# Tuning a minibinder's interface with PhnB

The starting design is a 94-residue minibinder modelled against PhnB, a putative bacterial protein of the glyoxalase superfamily.

Target sequence: MAPHSASKRAFVYLPVDTPAEAKRIFYALAEDGEVQMPIQETVLSYRFGMLTDRYGKAWMVNCMKMPDA

Starting binder: MLIVREVEIRRVRITDEYGSGEAVVTTDEGDYDVEVRIERSRPYELIVRVRDERGRERVRRYNLRGLPLNSPEMLRQEIKIISAIALAAMFIAQ

Predicted structure:
Amino acid sequence: MAPHSASKRAFVYLPVDTPAEAKRIFYALAEDGEVQMPIQETVLSYRFGMLTDRYGKAWMVNCMKMPDA
Amino acid sequence: MLIVREVEIRRVRITDEYGSGEAVVTTDEGDYDVEVRIERSRPYELIVRVRDERGRERVRRYNLRGLPLNSPEMLRQEIKIISAIALAAMFIAQ
């Protein structure tokens, strides 16, 4: 096992209120950038994705399934 | 604003009844220990426990309708995502 194989990239957490907005924001930020995880449904999220924008800034875009109770 | 610097998976286990994992999440506000358990049968419960460096612990339970955990790699990826997201949800709205 390689000791330092994990990425050290810092991801800024970006909560978004709706799945449609999360998709739009994700694709806008990813333009000319790199996608680490395509925006998709996950266990806790209607939409979650990870990307690095064209300026090298890393984002995790998240639309939470269980809003604040 | 929360900045997640690293999610280090310590352990991942999958059985016919549940999937589980342990991770350490490194953030700009400190390190957090995260434990995740995903039940694979009714009621399809997800249990997330997060502990900060001071020993403060928060537990959240979610009732999910099935989950396509088809491989250890998919479970590992889900544990990473859950660890980061649950931490953010538990500490953003204080």

The binder's first strand runs alongside a target strand, with Leu2 and Val4 forming backbone hydrogen bonds to target Tyr13 and Phe11. Its helix lays Ile81, Ala84, Ile85 and Ala88 across a largely hydrophobic surface that includes target Tyr13, Met37, Phe48 and Met60. Binder Leu46, Tyr62, Leu64, Leu67, Glu78 and Ile82 gather around the target loop bearing Val43 and Leu44.

All structures and effects here come from comparing computed models, not from measurement. Each step mutates the best design so far and is judged against it.

## The helix and its neighbouring strands

The variant combining Ile3 to Val with Ala84 to Gly is predicted to bind about as strongly as the starting design. In the first strand, valine still reaches target Ala10, while glycine in the helix gives up the contact with target Met60. New contacts elsewhere, including a hydrogen bond from binder Asn63 to target Asp68, may compensate. Neither mutation is kept.

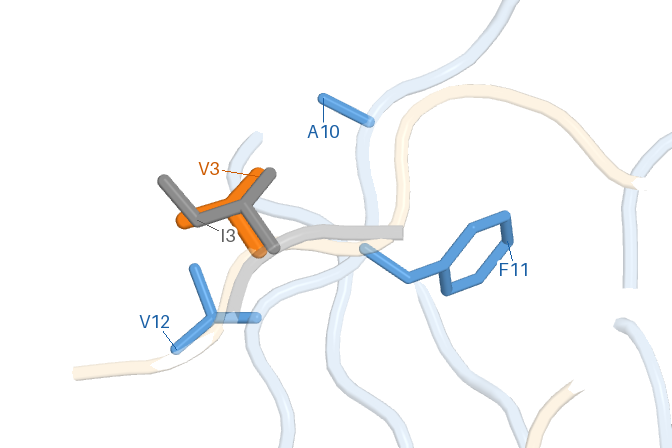
Ile3 to Val beside target Ala10, Phe11 and Val12, with the old side chain gray, the new one orange and the target's residues blue. Dashes in these pictures mark polar contacts in a single prediction; the text follows the consensus of the predictions, so the two can differ.

Following Glu78 to Leu, predicted affinity decreases. This helix glutamate rests against target Val43 and hydrogen bonds to its backbone, which a leucine side chain cannot do. That may explain the loss, although the variant cannot be placed reliably on the target. Glu78 stays.

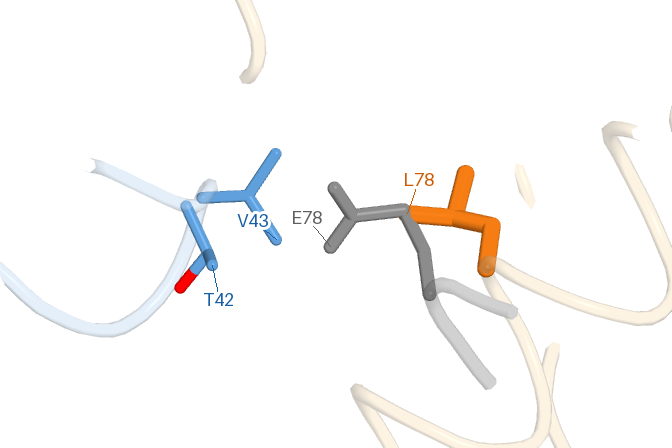
Glu78 to Leu, with target Thr42 and Val43.

In this binder, Tyr62 to Leu together with Ile81 to Trp is expected to reduce binding. Tyr62, in the fifth strand, covers target Leu44 and Met66, and Ile81 sits against target Met37 and Phe48. One side chain shrinks while the other grows considerably, but with no dependable model of the complex, neither can be singled out. Both are dropped.

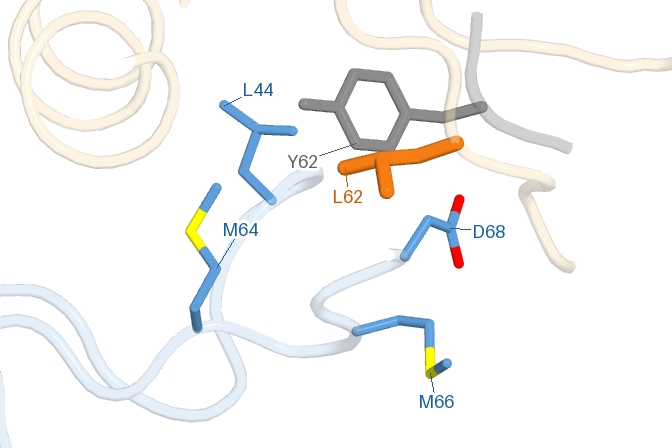
Tyr62 to Leu, with target Leu44, Met64, Met66 and Asp68.

Applied together, Pro68 to Ala, Ile85 to Val and Ala89 to His are predicted to benefit binding. Binder position 68, in a loop, makes no lasting contact in either form. Val85 retains isoleucine's partners, target Leu44, Phe48, Asn62 and Met64. Where Ala89 only grazed target Met64, the larger histidine lies against both it and Pro67. That added reach is a plausible contributor, though its effect is not isolated. All three carry forward.

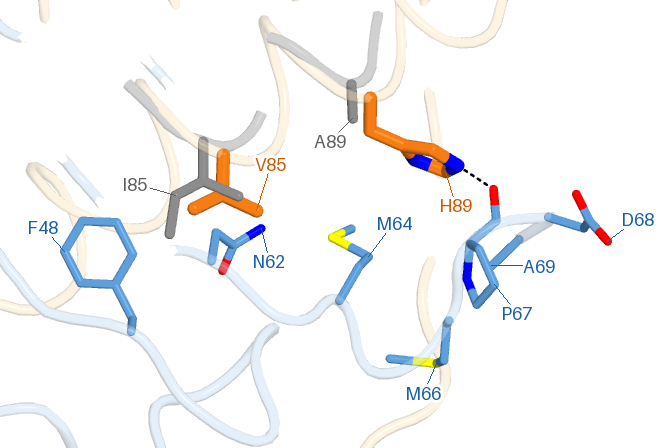
Ile85 to Val and Ala89 to His, with target residues including Phe48, Asn62, Met64 and Pro67.

Introducing Leu46 to Phe, Ile81 to Leu and Val85 to Ala strongly disfavors binding in the prediction. Leu46, in the fourth strand, meets target Leu44, while Ile81 and Val85 share target Phe48. Alanine could leave a hollow and the other two could fit poorly, but the variant's placement is too uncertain to tell. The set is discarded.

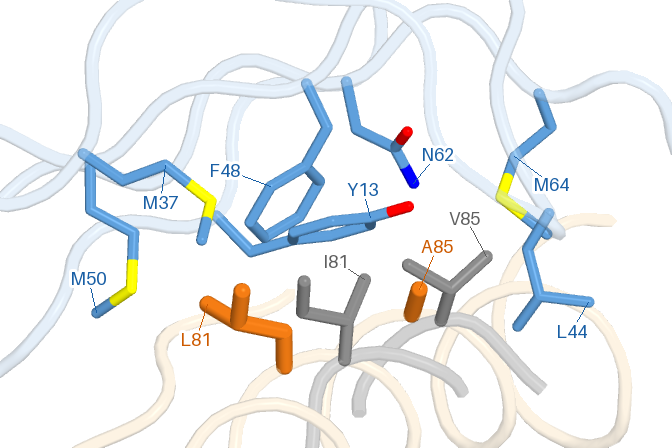
Val85 to Ala and Ile81 to Leu, with target residues including Met37, Leu44, Phe48 and Met64.

## The strand pairing and the helix face

Predicted affinity after Leu2 to Val stands below that of the best design so far. The backbone hydrogen bond to target Tyr13 survives, but the shorter side chain no longer lies against that residue. Binder Ala84 and His89 also lose touch with target Met60 and Pro67, respectively, despite some gains nearby. Leucine's reach seems to matter, and it stays.

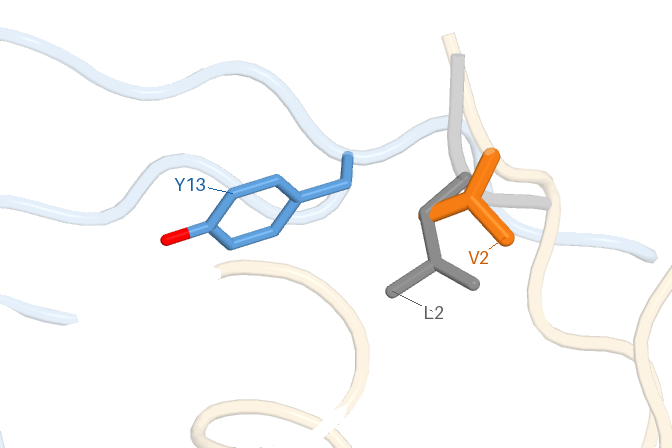
Leu2 to Val, with target Tyr13.

The Glu78 to Trp variant is expected to bind far less strongly. A large, rigid ring replaces the flexible acid beside target Val43, and no trustworthy bound arrangement emerges. As with leucine, a more hydrophobic side chain seems ill suited to this edge of the loop. The mutation is dropped.

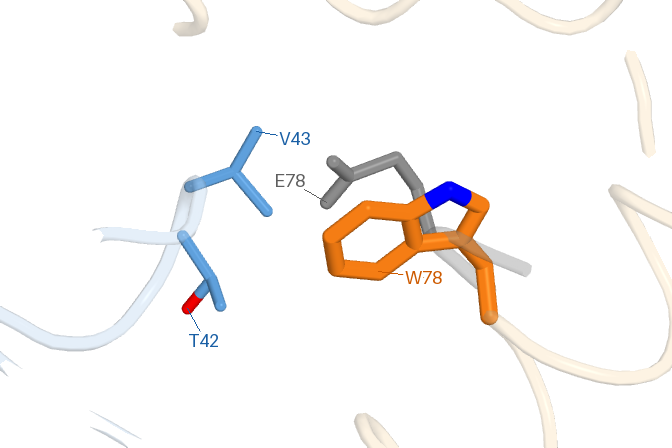
Glu78 to Trp, with target Thr42 and Val43.

Following Ala84 to Phe, computed affinity falls sharply. Alanine's methyl group sits against target Met60, and an aromatic ring may simply need more room than the helix has there. The model of the variant is too uncertain to confirm a clash. Alanine remains.

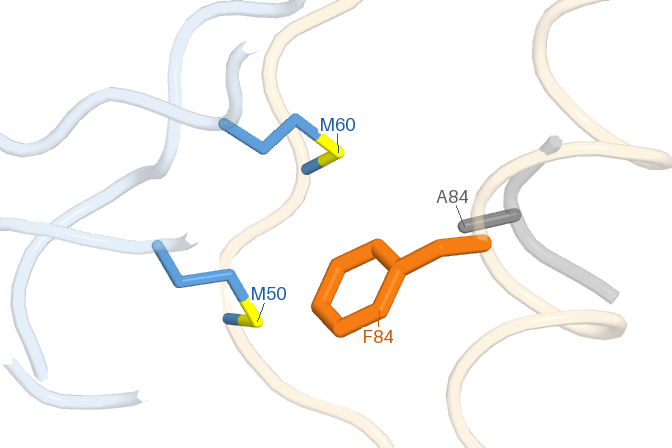
Ala84 to Phe, with target Met50 and Met60.

## Around the rim of the interface

In this binder, Glu6 to Asp with Gly66 to Ser is predicted to boost binding. Neither position, one in the first strand and one in a loop, holds a consistent target contact before or after. Binder Glu78 gains a contact with target Thr42, while binder Leu67 loses its contact with target Val43. These shifts do not clearly explain the gain. Both mutations are kept.

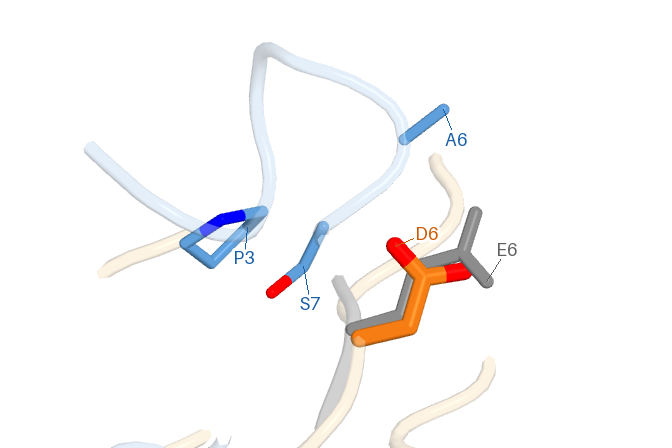
Glu6 to Asp, with target Pro3, Ala6 and Ser7.

Asn70 to Ala is predicted to be detrimental to binding. Neither side chain engages the target from this loop, and the only new contact is between binder Ile92 and target Tyr13, so the interface offers no explanation. Asparagine may help shape the binder's own loop, and it stays.

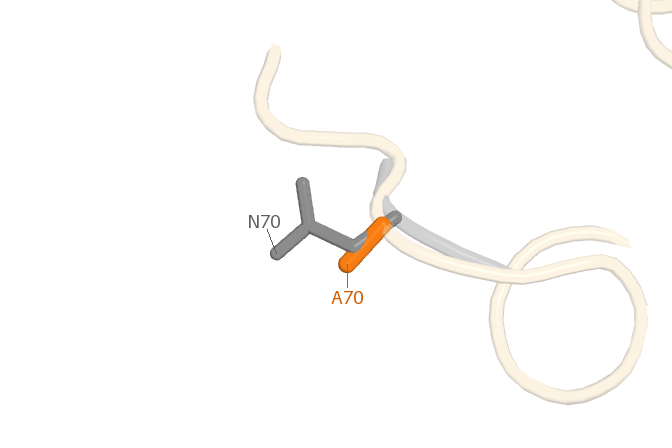
Asn70 to Ala, with no target residue close enough to be drawn.

Ala88 to Met, within the binding helix, disfavors binding in the model. Both side chains touch target Tyr13, but with methionine present, binder Leu2 loses its packing and backbone hydrogen bond to that tyrosine, and binder Met1 leaves target Val12. The longer side chain appears to unsettle the strand pairing. It is not kept.

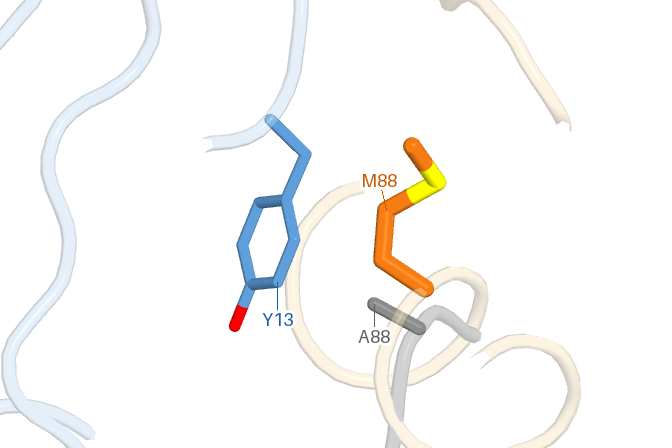
Ala88 to Met, with target Tyr13.

Expected affinity after Ala86 to Tyr stands below that of the best design so far. Alanine at this helix position only brushes target Leu44, and tyrosine adds merely a glancing contact with target Met64. Contacts appear near target Pro67 and Asp68, but binder Leu2 again lets go of target Tyr13, and binder Arg5 leaves target Ala10. The trade seems to cost the first strand too much, so Ala86 stays.

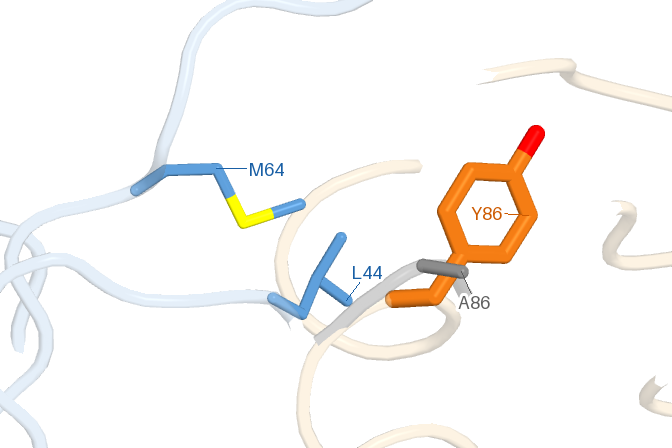
Ala86 to Tyr, with target Leu44 and Met64.

## The first strand and the target's sheet

The Arg5 to Tyr variant is predicted to bind more strongly. Both residues rest on target Ala10, and binder Ala84 slips back from target Met60, so the contacts alone do not account for the gain. Tyrosine suits strands, and removing a positive charge near target Arg9 could also help. Tyr5 carries forward.

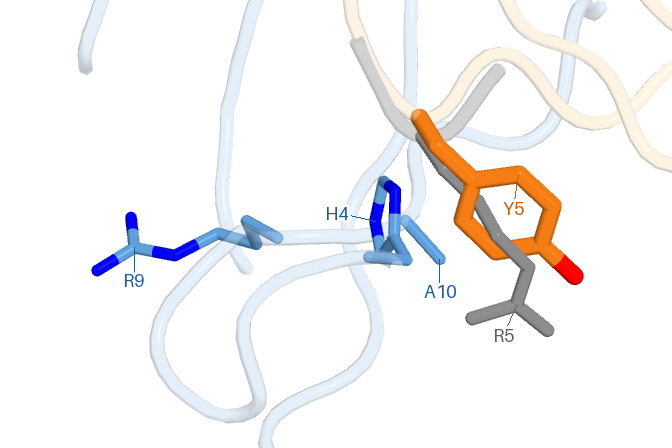
Arg5 to Tyr, with target His4, Arg9 and Ala10.

Following Ala84 to Val, predicted affinity increases. Alanine by now scarcely reaches target Met60, whereas valine settles against both Met60 and Tyr13, although binder Asp6 loses a contact with target Lys8. Given the result with phenylalanine, this looks like a small gap that rewards a modest hydrophobic filler. Val84 joins the best design so far.

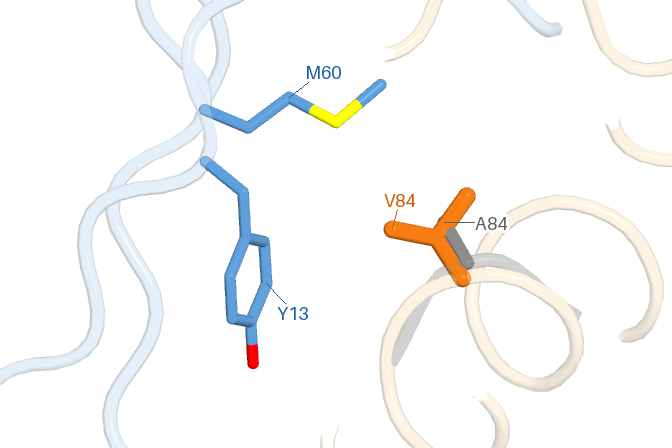
Ala84 to Val, with target Tyr13 and Met60.

## The target's Val43 loop and its tail

In this binder, Leu64 to Met with Ile81 to Tyr is expected to reduce binding. From its loop, methionine keeps target Val43 and adds Leu44. Tyrosine retains isoleucine's partners, target Met37, Thr42 and Phe48, but binder His89 loses a hydrogen bond to the backbone of target Pro67. A hydroxyl could be awkward in this mostly nonpolar patch, though either mutation may be responsible. Both are dropped.

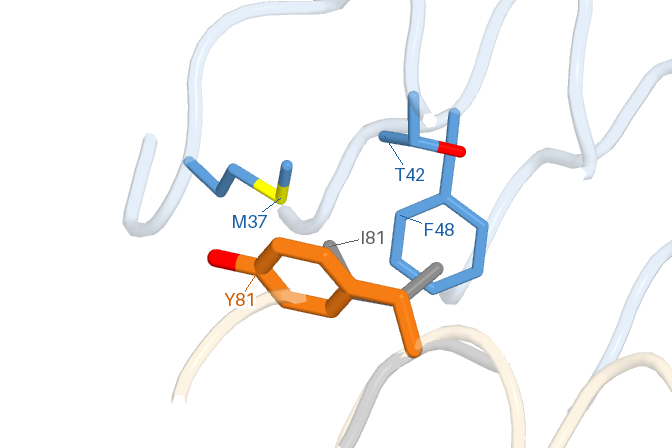
Ile81 to Tyr, with target Met37, Thr42 and Phe48.

Applied together, Leu64 to Thr and Glu78 to Phe are predicted to be highly detrimental. Threonine keeps only a faint touch on target Val43. Phenylalanine forfeits glutamate's packing on target Thr42 and Val43 and its hydrogen bond to the Val43 backbone, and binder Ile81 loses Thr42 as well. The hold on this loop seems to loosen from two sides, and neither mutation is kept.

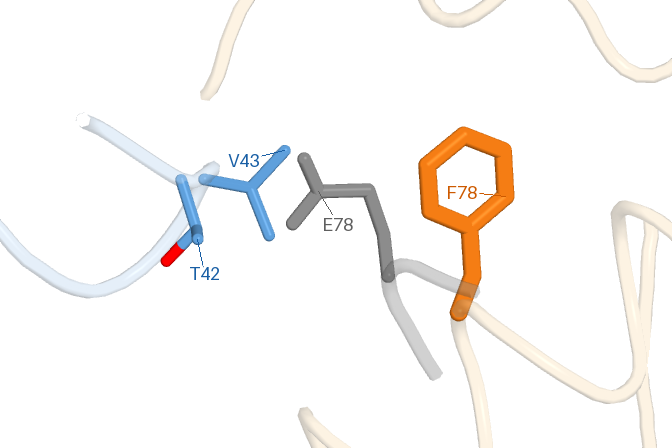
Glu78 to Phe, with target Thr42 and Val43.

Ile81 to Phe has a roughly neutral influence on predicted binding. The ring meets the same target residues as isoleucine: Met37, Thr42 and Phe48. There is evidently room for an aromatic side chain in the model, so bulk alone is a doubtful explanation for the earlier result with tyrosine. Ile81 stays.

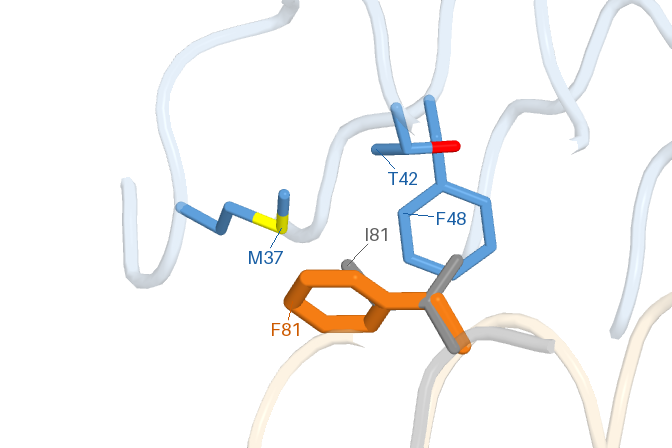
Ile81 to Phe, with target Met37, Thr42 and Phe48.

Computed affinity after Asp6 to Arg, Arg60 to Gln and Tyr62 to Asn stands about level with that of the best design so far. Arg6 weakens the contact with target His4, while Gln60, in the fifth strand, swaps a light touch on target Ala69 for packing on Pro67. Binder Asn62 gives up tyrosine's packing on target Leu44, Met64 and Met66, but meets Pro67 and hydrogen bonds to the backbone of target Lys65 and Met66. Binder Arg61 and Asn63 also bond to target Asp68, while binder His89 loses its bond to Pro67. Polar gains appear to balance the losses, and the set is not adopted.

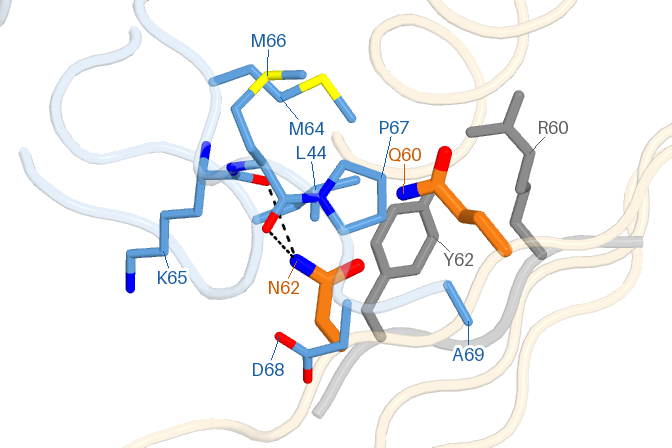
Tyr62 to Asn and Arg60 to Gln, with target Leu44 and the stretch from Met64 to Ala69.

The variant with Ser41 to Glu, Glu78 to Arg and Val84 to Ala is expected to bind much less strongly. Ser41, in a loop, has no regular target partner. The other mutations reverse the charge beside target Thr42 and Val43 and undo the filling against target Tyr13 and Met60. Either could hurt, but no reliable complex is available to separate their effects. All three are discarded.

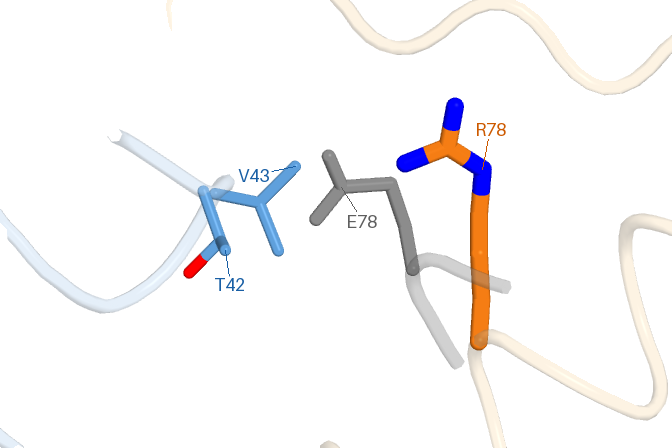
Glu78 to Arg, with target Thr42 and Val43.

## What PhnB asks of a binder

The best design overall carries Tyr5, Asp6, Ser66, Ala68, Val84, Val85 and His89. It has a confidently modelled interface and is predicted to bind far better than the start.

Final binder: MLIVYDVEIRRVRITDEYGSGEAVVTTDEGDYDVEVRIERSRPYELIVRVRDERGRERVRRYNLRSLALNSPEMLRQEIKIISVVALAHMFIAQ

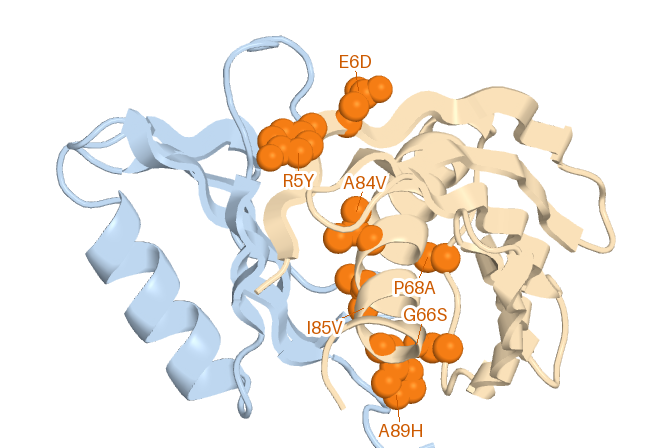
The whole final complex, with the target pale blue, the binder pale orange and the side chains that differ from the start as orange spheres.

The predictions favor a first strand paired with target Phe11 and Tyr13, with leucine over valine at binder position 2 and tyrosine over arginine at 5. Along the helix, they favor hydrophobic side chains sized to their spaces: isoleucine or phenylalanine at 81, valine at 84 and alanine at 88. Val85 over target Phe48 and His89 against target Met64 and Pro67 also suit, though they arrived as part of a group.

Around target Val43 and Leu44, the models favor keeping the binder's hydrophobic cluster and Glu78, which can hydrogen bond to the loop's backbone. Every variant replacing that glutamate is predicted to bind less well. The predictions also argue against losing Asn70, and against bulky residues at 84, 86 and 88, where extra size seems to cost the fit of the helix or the pairing of the first strand.